# Fitting an antibody to ribosomal protein bL21

How does an antibody grip a surface that offers mostly charged and polar groups, all of them comfortable in water? This site on large ribosomal subunit protein bL21 mixes lysines and arginines with acidic residues, exposed backbone and a few hydrophobic side chains. A binder has to replace the water it displaces with well-placed partners.

The target sequence: MYAIVRSGGRQHKVAVGDIVEVDKISTGKVGDTVELSTLLVVDGDAVTSDPWVLAGIKVQAEIVDHHKGQKIDILRYKNKTGYRRRQGHRQQYTAIKVTEIPAAAK

The starting antibody Fv: VH: EVQLVQSGAEVKKPGASVKVSCKASGYTFTGHDMHWVRQAPGQGLEWIGGIDPEYGIIYYRRKFQGRVTMTADTSTSTVYMELSSLRSEDTAVYYCARVSEDEESEVYFLDYWGQGTLVTVSS VL: DVQVTQSPSSLSASVGDRVTITCRSSQSLEDEDWGDSLSWYLHKPGKAPQLLIYDISNRASGVPDRFSGSGSGTDFTLTISSLQPEDFATYYCLQDTKDAMTFGQGTKVEIK

A model of the two together, with the target as the first chain:
């Protein structure tokens, strides 16, 4: 049994017990419960894809960590007499452990 | 102008549920998470959790597990928080607050708040 | 659990006084890999809380210059350089870390 969930503009295939790295869940805290919107649930031959049914299904997870990825330098120049501003940007991520995928149909 | 307008006061019995609404205006609704914070009588502020209205992601403190849920209606720019299995200690003023990020420092803060909704849980 | 303690719990002051409120955390804000921060809020009875200071020292839009914030590590200060009649309220700090979002217990500022 697995689900397709959306987080931060990305889709993730998840099953119970998986640890998944998603785009940052804003100010969610380590140990918090997370509920994710579901795009698809597959349970053997049973596939749930109706958006109205899926709107009632929230995949349950727990936040286990937050971290930043590789630093991406954003460099701007303004001529030799101007200033140089180096903006270190690291994409922020949240690690979640999937704890439950509610069944849409029994 | 950013405004967060909450639903009116509620009186509930222990074991019941309450659903508080927070209607947002004056900004791009899906561009900001919405947090919920409460204040019990004579006490300070307590953070409950939040929702990302763009992706429907909900997060909340473990102490509320099984009792809290949140939804967002992008067509009305409204967030809802529902707290079930109410207890007397859930008596509080409940606030919604908009989350903003400072792009330079990448820190978060609660820049606009709703007026608050008093929920009273009494026998 | 992270604990955030404000000092004093209450104070009385006159219009024009310099007021200092401190916020001490059990957890340092020195995690450079996460956007740890401390913010300050003003709350009057019957009204929405209002953001004053974010990220220790940055005034929010529309907040008067008499409000300033400082500090590092575990110790932080909100200063009101010249107290005005509209400034009597309860003030809260908020510590935001990856592990917790924790408000201080509040400091009530009363006018003499």
């Amino acid at each position: 049994m697995y689900a397709i969930v959306r987080s931060g503009g990305r889709q993730h295939k998840v099953a119970v017990g998986d640890i998944v790295e998603v785009d940052k869940i804003s100010t969610g805290k380590v140990g918090d419960t997370v509920e994710l919107s579901t795009l698809l649930v597959v349970d053997g031959d049973a596939v749930t894809s109706d958006p109205w049914v899926l709107a009632g299904i929230k995949v349950q997870a727990e936040i286990v960590d937050h971290h930043k990825g590789q630093k991406i330098d954003i460099l701007r120049y303004k001529n030799k007499t101007g200033y140089r501003r180096r903006q270190g940007h690291r994409q922020q991520y949240t690690a979640i452990k999937v704890t439950e995928i509610p069944a849409a149909a029994k | 102008e950013v405004q967060l307008v909450q639903s009116g006061a509620e009186v509930k019995k222990p074991g019941a549920s309450v659903k508080v609404s927070c209607k947002a205006s004056g900004y791009t609704f899906t561009g900001h998470d919405m947090h919920w914070v409460r204040q019990a009588p004579g006490q300070g502020l307590e953070w409950i959790g939040g929702i990302d209205p763009e992706y429907g992601i909900i997060y909340y403190r473990r102490k509320f597990q099984g009792r809290v849920t949140m939804t967002a209606d992008t067509s009305t720019s409204t967030v809802y928080m529902e707290l079930s299995s109410l207890r007397s200690e859930d008596t509080a003023v409940y606030y919604c607050a908009r989350v903003s990020e400072d792009e330079e420092s990448e820190v978060y803060f609660l820049d606009y708040w709703g007026q608050g909704t008093l929920v009273t849980v009494s026998s | 659990d992270v604990q955030v303690t404000q000092s004093p719990s209450s104070l009385s002051a006159s219009v024009g006084d310099r007021v200092t409120i401190t916020c001490r955390s059990s957890q340092s804000l020195e995690d450079e890999d996460w956007g740890d921060s401390l913010s300050w809020y003003l709350h009057k009875p019957g009204k929405a809380p209002q953001l004053l200071i974010y990220d220790i020292s940055n005034r929010a839009s529309g907040v008067p210059d008499r409000f300033s914030g400082s500090g590092s590590g575990t110790d932080f200060t909100l200063t009101i350089s010249s107290l005005q009649p509209e400034d009597f309220a309860t003030y809260y700090c908020l510590q935001d870390t990856k592990d917790a979002m924790t408000f201080g217990q509040g400091t009530k500022v009363e006018i003499k």

Residues are numbered sequentially along each chain, without an antibody numbering scheme. All structures and binding outcomes here are computer predictions, with nothing measured. Each variant is built from the best design so far, the incumbent, and compared with it.

## 1. What does heavy-chain Y59N do in CDR-H2?

Heavy-chain Tyr59 lies against target Ile25, Thr27 and Gly28. With asparagine there, predicted affinity is lower, and the starting design remains the incumbent. The variant cannot be placed reliably on the target, but a small amide probably covers this loop less well than a broad ring.

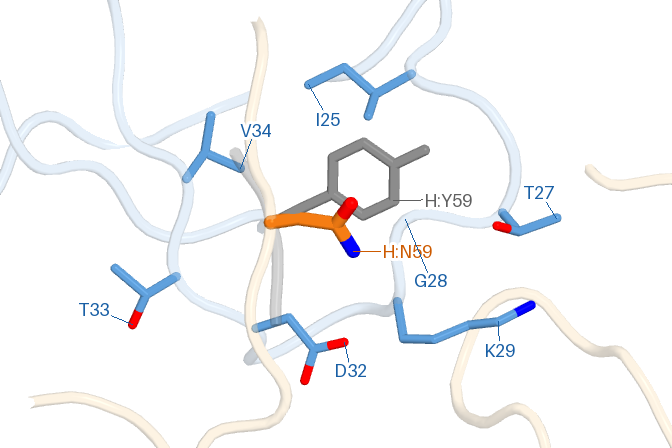
Heavy-chain Y59N, with the old side chain in gray, the new one in orange and target residues, including Ile25, Thr27 and Gly28, in blue. Dashes in these pictures mark polar contacts in a single prediction; the description keeps to bonds found in a majority of the models.

## 2. How do heavy-chain Y108R and light-chain T97E fare together?

Heavy-chain Tyr108 hydrogen-bonds to target Lys24 and rests against it and Thr27, while light-chain Thr97 makes a backbone hydrogen bond to target Lys29. The pair lowers predicted affinity and is dropped. No dependable structure emerges. Arginine may be repelled by Lys24, though either mutation could be responsible.

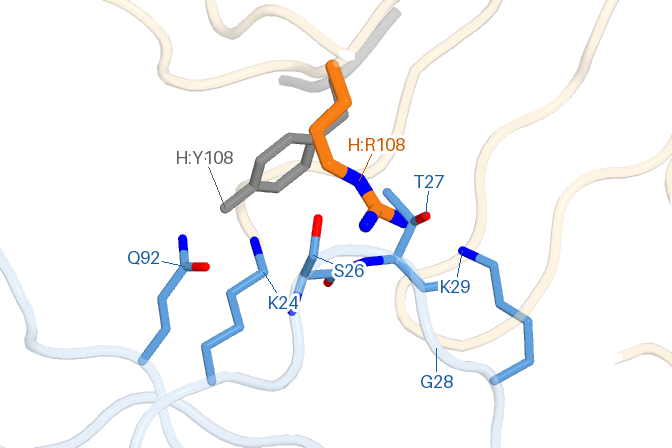
Heavy-chain Y108R, overlaid on the incumbent's pose near target Lys24, Ser26 and Thr27.

## 3. What follows from light-chain A100G?

Light-chain Ala100, in CDR-L3, only grazes target Lys29. Predicted affinity is nevertheless lower with glycine, so alanine stays. The binding geometry is uncertain, and so faint a contact explains little. Glycine may make the loop too flexible.

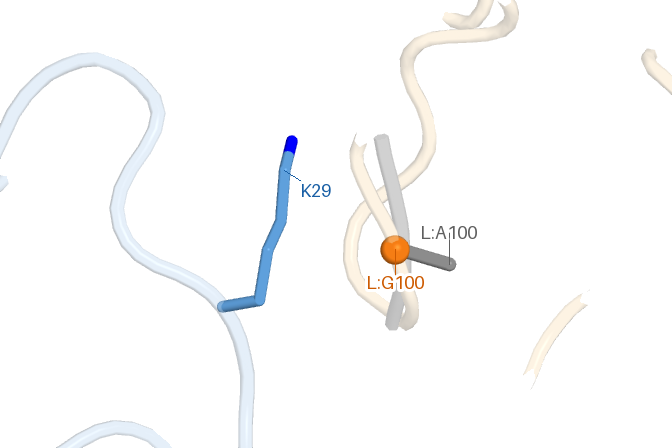
Light-chain A100G beside target Lys29.

## 4. What about heavy-chain V99G with light-chain A100V?

Heavy-chain Val99, in CDR-H3, brushes target Ser26, much as light-chain Ala100 brushes Lys29. This variant has lower predicted affinity, and neither mutation is kept. With no trustworthy pose, the cause is open: removing bulk from one loop or adding it to the other could disturb their shapes.

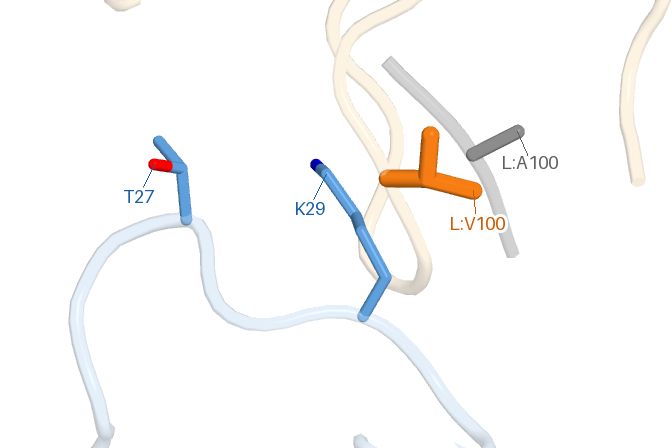
Light-chain A100V, superimposed on the incumbent's pose near target Thr27 and Lys29.

## 5. What happens when light-chain G35N adds a side chain?

Light-chain Gly35, in CDR-L1, has no lasting contact with the target. Asparagine gives higher predicted affinity, and this variant becomes the incumbent.

Asn35 hydrogen-bonds to target Lys68, a plausible source of the gain, since an amide oxygen readily accepts a bond from lysine. Its neighbors adjust too: light-chain Asp33 now meets target His67, and light-chain Trp34 meets Thr27. Salt bridges are lost from heavy-chain Glu106 to target Lys68 and from light-chain Asp33 to target Arg90.

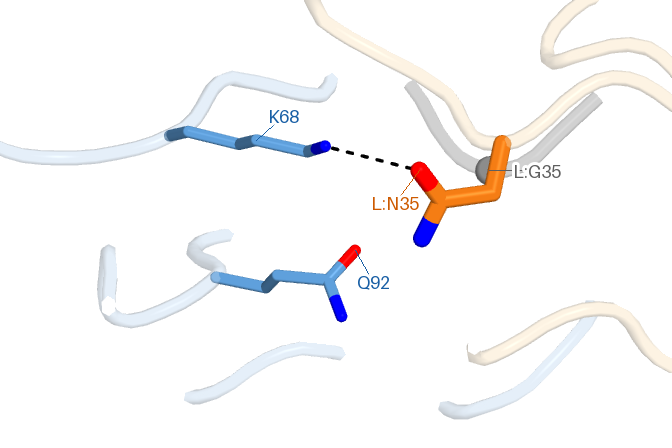
Light-chain G35N with target Lys68 and Gln92.

## 6. Does shortening an acid through heavy-chain E103D matter?

Heavy-chain Glu103, in CDR-H3, has no consistent partner in the incumbent. Predicted affinity is essentially unchanged, so glutamate stays. Aspartate does sit against target Lys78, forming a salt bridge, and makes a backbone hydrogen bond to Arg76. The cost of shedding water and ordering the loop may cancel their benefit.

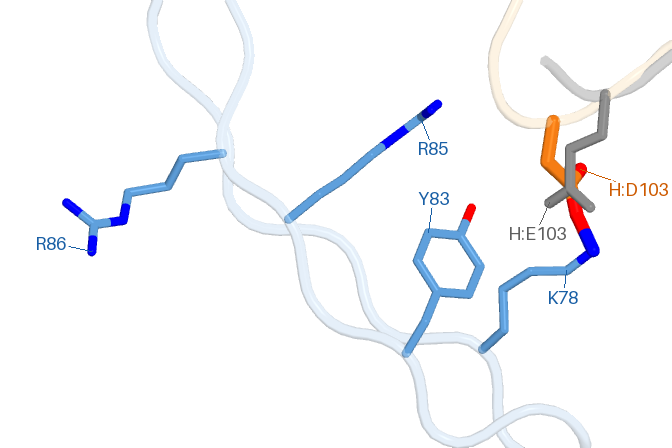
Heavy-chain E103D among target Lys78, Tyr83, Arg85 and Arg86.

## 7. How does the ring swap light-chain W34Y compare?

Light-chain Trp34 leans on target Lys24, Thr27 and His66. Predicted affinity is higher with tyrosine, which joins Asn35 in the new incumbent.

The smaller ring gives up Thr27 but keeps the other packing and adds a hydrogen bond to target Lys29. Light-chain Asp33 also regains its salt bridge to target Arg90. Tyrosine probably suits this lysine-rich patch by offering both a flat face and a polar tip.

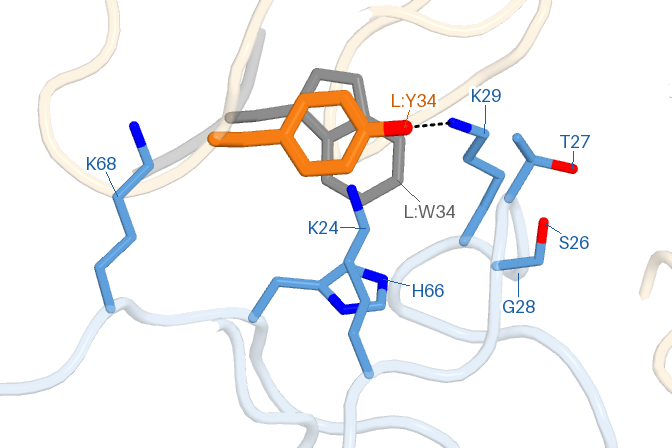
Light-chain W34Y with target Lys24, Thr27, Lys29 and His66.

## 8. What comes of pairing heavy-chain I58P and Y108F?

Heavy-chain Ile58 shares a backbone-to-backbone hydrogen bond with target Glu35, and heavy-chain Tyr108 now lies against target Lys24, Ser26 and Thr27. Predicted affinity is much lower, and the incumbent stands.

No reliable complex is predicted. Proline lacks a backbone NH and could disrupt the pairing with the target strand, while phenylalanine removes a hydroxyl from polar surroundings. Their effects cannot be separated here.

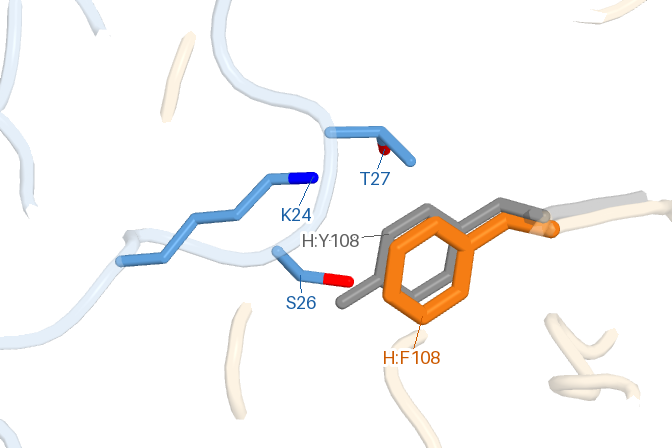
Heavy-chain Y108F, laid over the incumbent's pose beside target Lys24, Ser26 and Thr27.

## 9. What if light-chain K98Q removes a charge?

Light-chain Lys98, in CDR-L3, pairs its backbone with target Val30, rests against Val30 and His66, and forms a salt bridge with Asp65. Glutamine makes predicted affinity far lower, so lysine is retained.

Gln98 preserves the backbone pairing and packing and hydrogen-bonds to the His66 backbone, but the salt bridge is gone, which is the likeliest cause. Elsewhere, light-chain Asn35 gains a hydrogen bond to target Gln92, and light-chain Asp33 loses its bridge to Arg90.

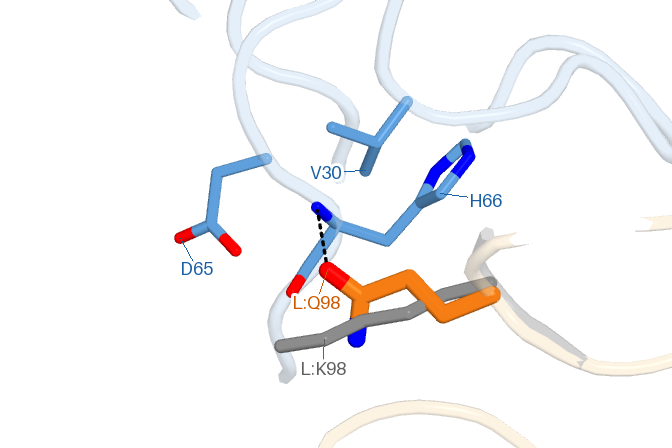
Light-chain K98Q with target Val30, Asp65 and His66.

## 10. What is the effect of light-chain T97L?

Light-chain Thr97 engages target Lys29 through a backbone hydrogen bond. The leucine variant comes out lower in predicted affinity and is set aside. That bond survives, and heavy-chain Glu106 even gains a salt bridge to target Arg86, so the contacts do not explain the decline.

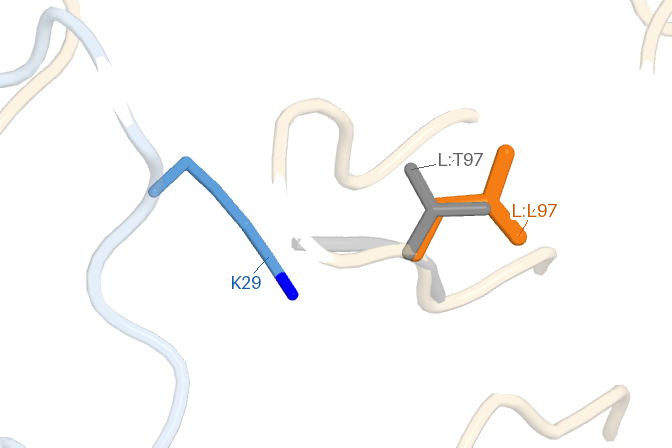
Light-chain T97L next to target Lys29.

## 11. How does heavy-chain I58Q fare?

Heavy-chain Ile58 holds target Glu35 backbone to backbone. Glutamine lowers predicted affinity, leaving the incumbent in place. The bond persists, but packing is lost between heavy-chain Trp47 and target Lys29, and between heavy-chain Tyr60 and target Thr33. Isoleucine, which favors extended strands, may help position these framework residues.

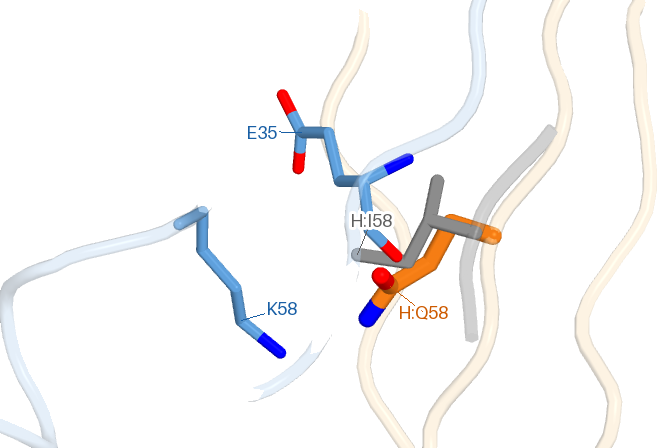
Heavy-chain I58Q near target Glu35 and Lys58.

## 12. What do heavy-chain I58K and light-chain Y34W do jointly?

Heavy-chain Ile58 pairs with the backbone of target Glu35, while light-chain Tyr34 contacts target Lys24 and His66 and hydrogen-bonds to Lys29. Predicted affinity is lower, and both mutations are discarded.

The new lysine keeps the backbone bond and lies along Glu35, but brings its charge near the target's own Lys58. Heavy-chain Tyr60 loses its Thr33 packing and Glu35 hydrogen bond, and heavy-chain Trp47 shifts from target Lys29 to Asp32. Tryptophan at light-chain 34 forfeits the Lys29 bond and has already ranked below tyrosine, so repulsion need not be the whole explanation.

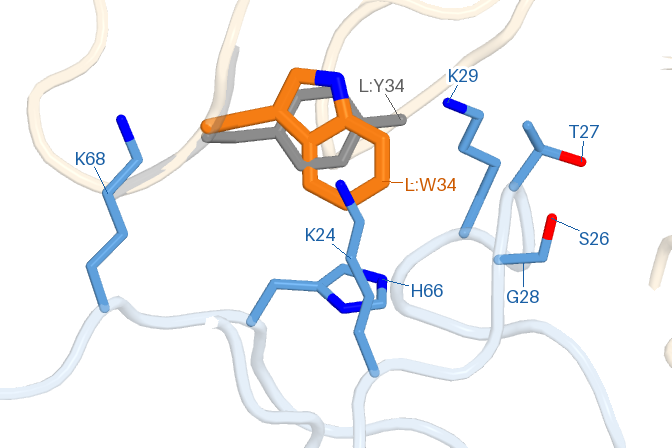
Light-chain Y34W with target Lys24, Lys29 and His66.

## 13. What results from heavy-chain I57T with heavy-chain E101R?

Heavy-chain Ile57 nestles against target Ser7, Ile25 and Leu36, whereas heavy-chain Glu101, in CDR-H3, hardly reaches target Gln92. Together the mutations give higher predicted affinity, and both enter the incumbent.

Thr57 only skims its target neighbors, and Arg101 finds no stable partner. However, heavy-chain Tyr59 gains packing and a hydrogen bond with target Ser26, and heavy-chain Arg62 bonds to the backbone of target Gly31. A smaller residue at 57 may let this segment settle differently, but neither mutation can be credited alone.

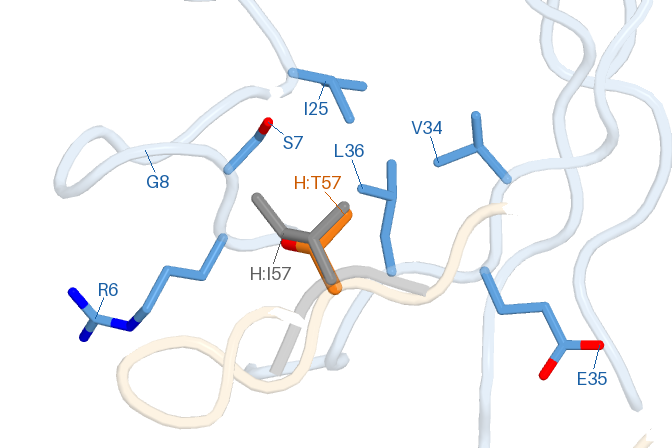
Heavy-chain I57T among target Ser7, Ile25, Val34 and Leu36.

## 14. How does heavy-chain Y59N behave in this background?

Heavy-chain Tyr59 now covers target Ile25, Ser26 and Gly28 and hydrogen-bonds to Ser26. This time predicted affinity is far lower, and tyrosine stays.

Asn59 keeps only the Ile25 packing and bonds to target Asp32 instead. Heavy-chain Trp47, Gly56 and Glu103 also lose contacts, although heavy-chain Glu106 gains a backbone hydrogen bond to target Gln92. The ring appears to support the wider interface, and its added hold on Ser26 may explain the steeper penalty.

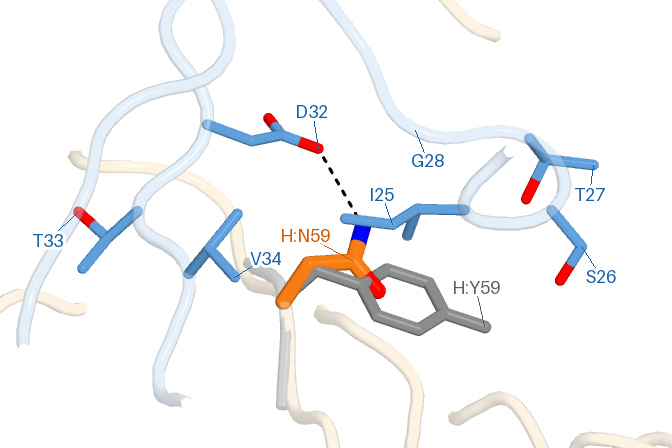
Heavy-chain Y59N with target Ile25, Ser26, Gly28 and Asp32.

## 15. What happens when light-chain D33W trades charge for bulk?

Light-chain Asp33 touches target His67 and forms a salt bridge with Arg90. Tryptophan yields lower predicted affinity and is not adopted. It still meets His67 but cannot replace the charge pair, which probably contributes. Hydrogen bonds from heavy-chain Gly56, Arg62 and Glu103 to the target disappear as well.

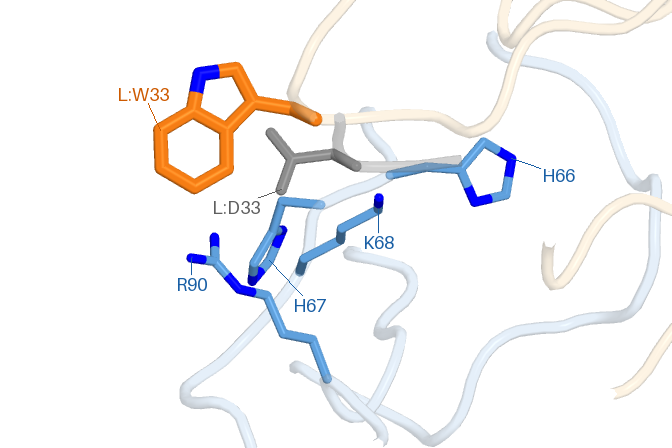
Light-chain D33W near target His67 and Arg90.

## 16. Where does light-chain K98I rank?

Light-chain Lys98 retains its contacts with target Val30, Asp65 and His66, now including a hydrogen bond to the His66 backbone. Predicted affinity is lower with isoleucine, so the incumbent holds.

Backbone pairing and packing remain, but the salt bridge and the His66 bond vanish. Heavy-chain Tyr59 also loses its packing with target Ser26, and heavy-chain Glu103 its bond to Arg76. As with glutamine, the missing charge is a likely cause.

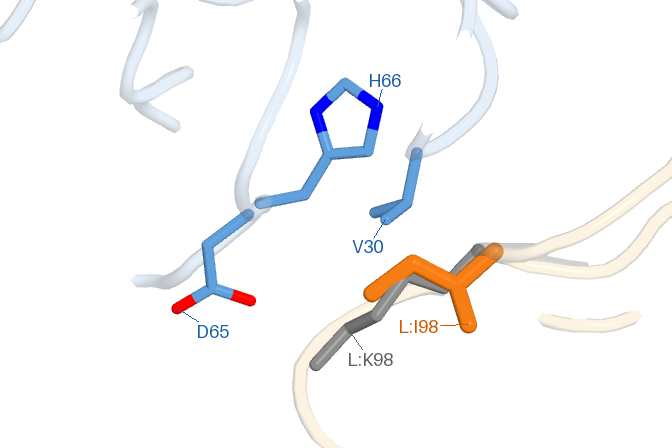
Light-chain K98I beside target Val30, Asp65 and His66.

## 17. How do heavy-chain I58V and light-chain K98T combine?

Heavy-chain Ile58 and light-chain Lys98 pair with the backbones of target Glu35 and Val30, respectively, and the lysine also engages Asp65 and His66. The combination has much lower predicted affinity and is rejected.

Both backbone pairings survive, and valine adds packing against Glu35. Threonine, however, loses the Asp65 salt bridge, the His66 hydrogen bond and the Val30 packing. Among other shifts, heavy-chain Gly56 and Tyr59 lose hydrogen bonds. The result fits the other Lys98 replacements, though valine may share responsibility.

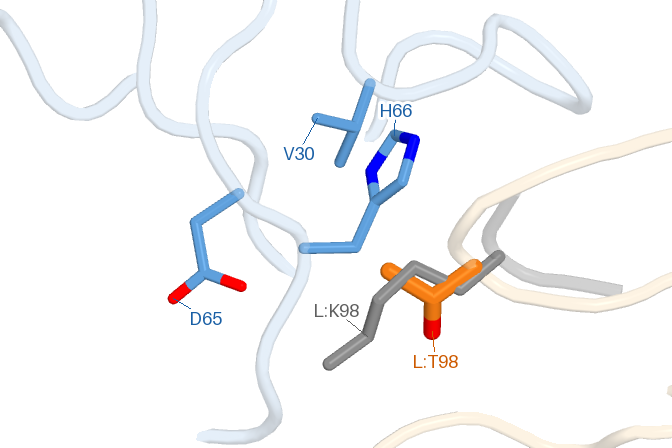
Light-chain K98T with target Val30, Asp65 and His66.

## Which design comes out on top?

The best is variant 13, carrying light-chain W34Y and G35N with heavy-chain I57T and E101R. Its predicted affinity is far higher than that of the starting design, and confidence in its modelled interface is moderate.

Its sequence: VH: EVQLVQSGAEVKKPGASVKVSCKASGYTFTGHDMHWVRQAPGQGLEWIGGIDPEYGTIYYRRKFQGRVTMTADTSTSTVYMELSSLRSEDTAVYYCARVSRDEESEVYFLDYWGQGTLVTVSS VL: DVQVTQSPSSLSASVGDRVTITCRSSQSLEDEDYNDSLSWYLHKPGKAPQLLIYDISNRASGVPDRFSGSGSGTDFTLTISSLQPEDFATYYCLQDTKDAMTFGQGTKVEIK

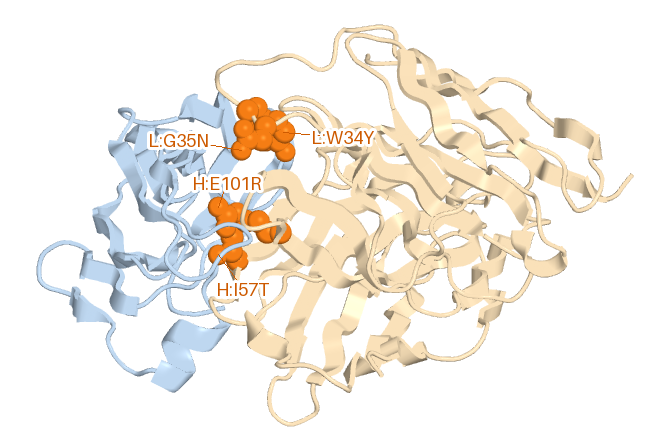
The whole final complex, with the target in pale blue, the binder in pale orange and side chains that differ from the start as orange spheres.

## What does this target want from a binder?

The predictions favor aromatic rings with polar tips around the target loop from Lys24 to Val30. Heavy-chain Tyr59 is preferred to asparagine in both backgrounds, and light-chain Tyr34, which bonds to target Lys29, is preferred to tryptophan. Heavy-chain Tyr108 covers the same loop, although it is never changed alone.

They also favor matched polar partners: a positive side chain at light-chain 98 for target Asp65, an acid at light-chain 33 for target Arg90, and a small amide at light-chain 35 for target Lys68. Backbone pairing ties heavy-chain Ile58 and Tyr60 to target Glu35 and Thr33, with isoleucine the best residue tried at 58. Heavy-chain Thr57 and Arg101 are supported only as a pair.

The changes to avoid, on these predictions, are neutralizing light-chain Lys98, replacing the ring of heavy-chain Tyr59 with a small amide, putting bulky hydrophobic residues at light-chain 33 or 97, and trimming light-chain Ala100 to glycine. Proline in the paired strand and positive charges beside target lysines also look unfavorable, though that evidence comes only from combined mutations.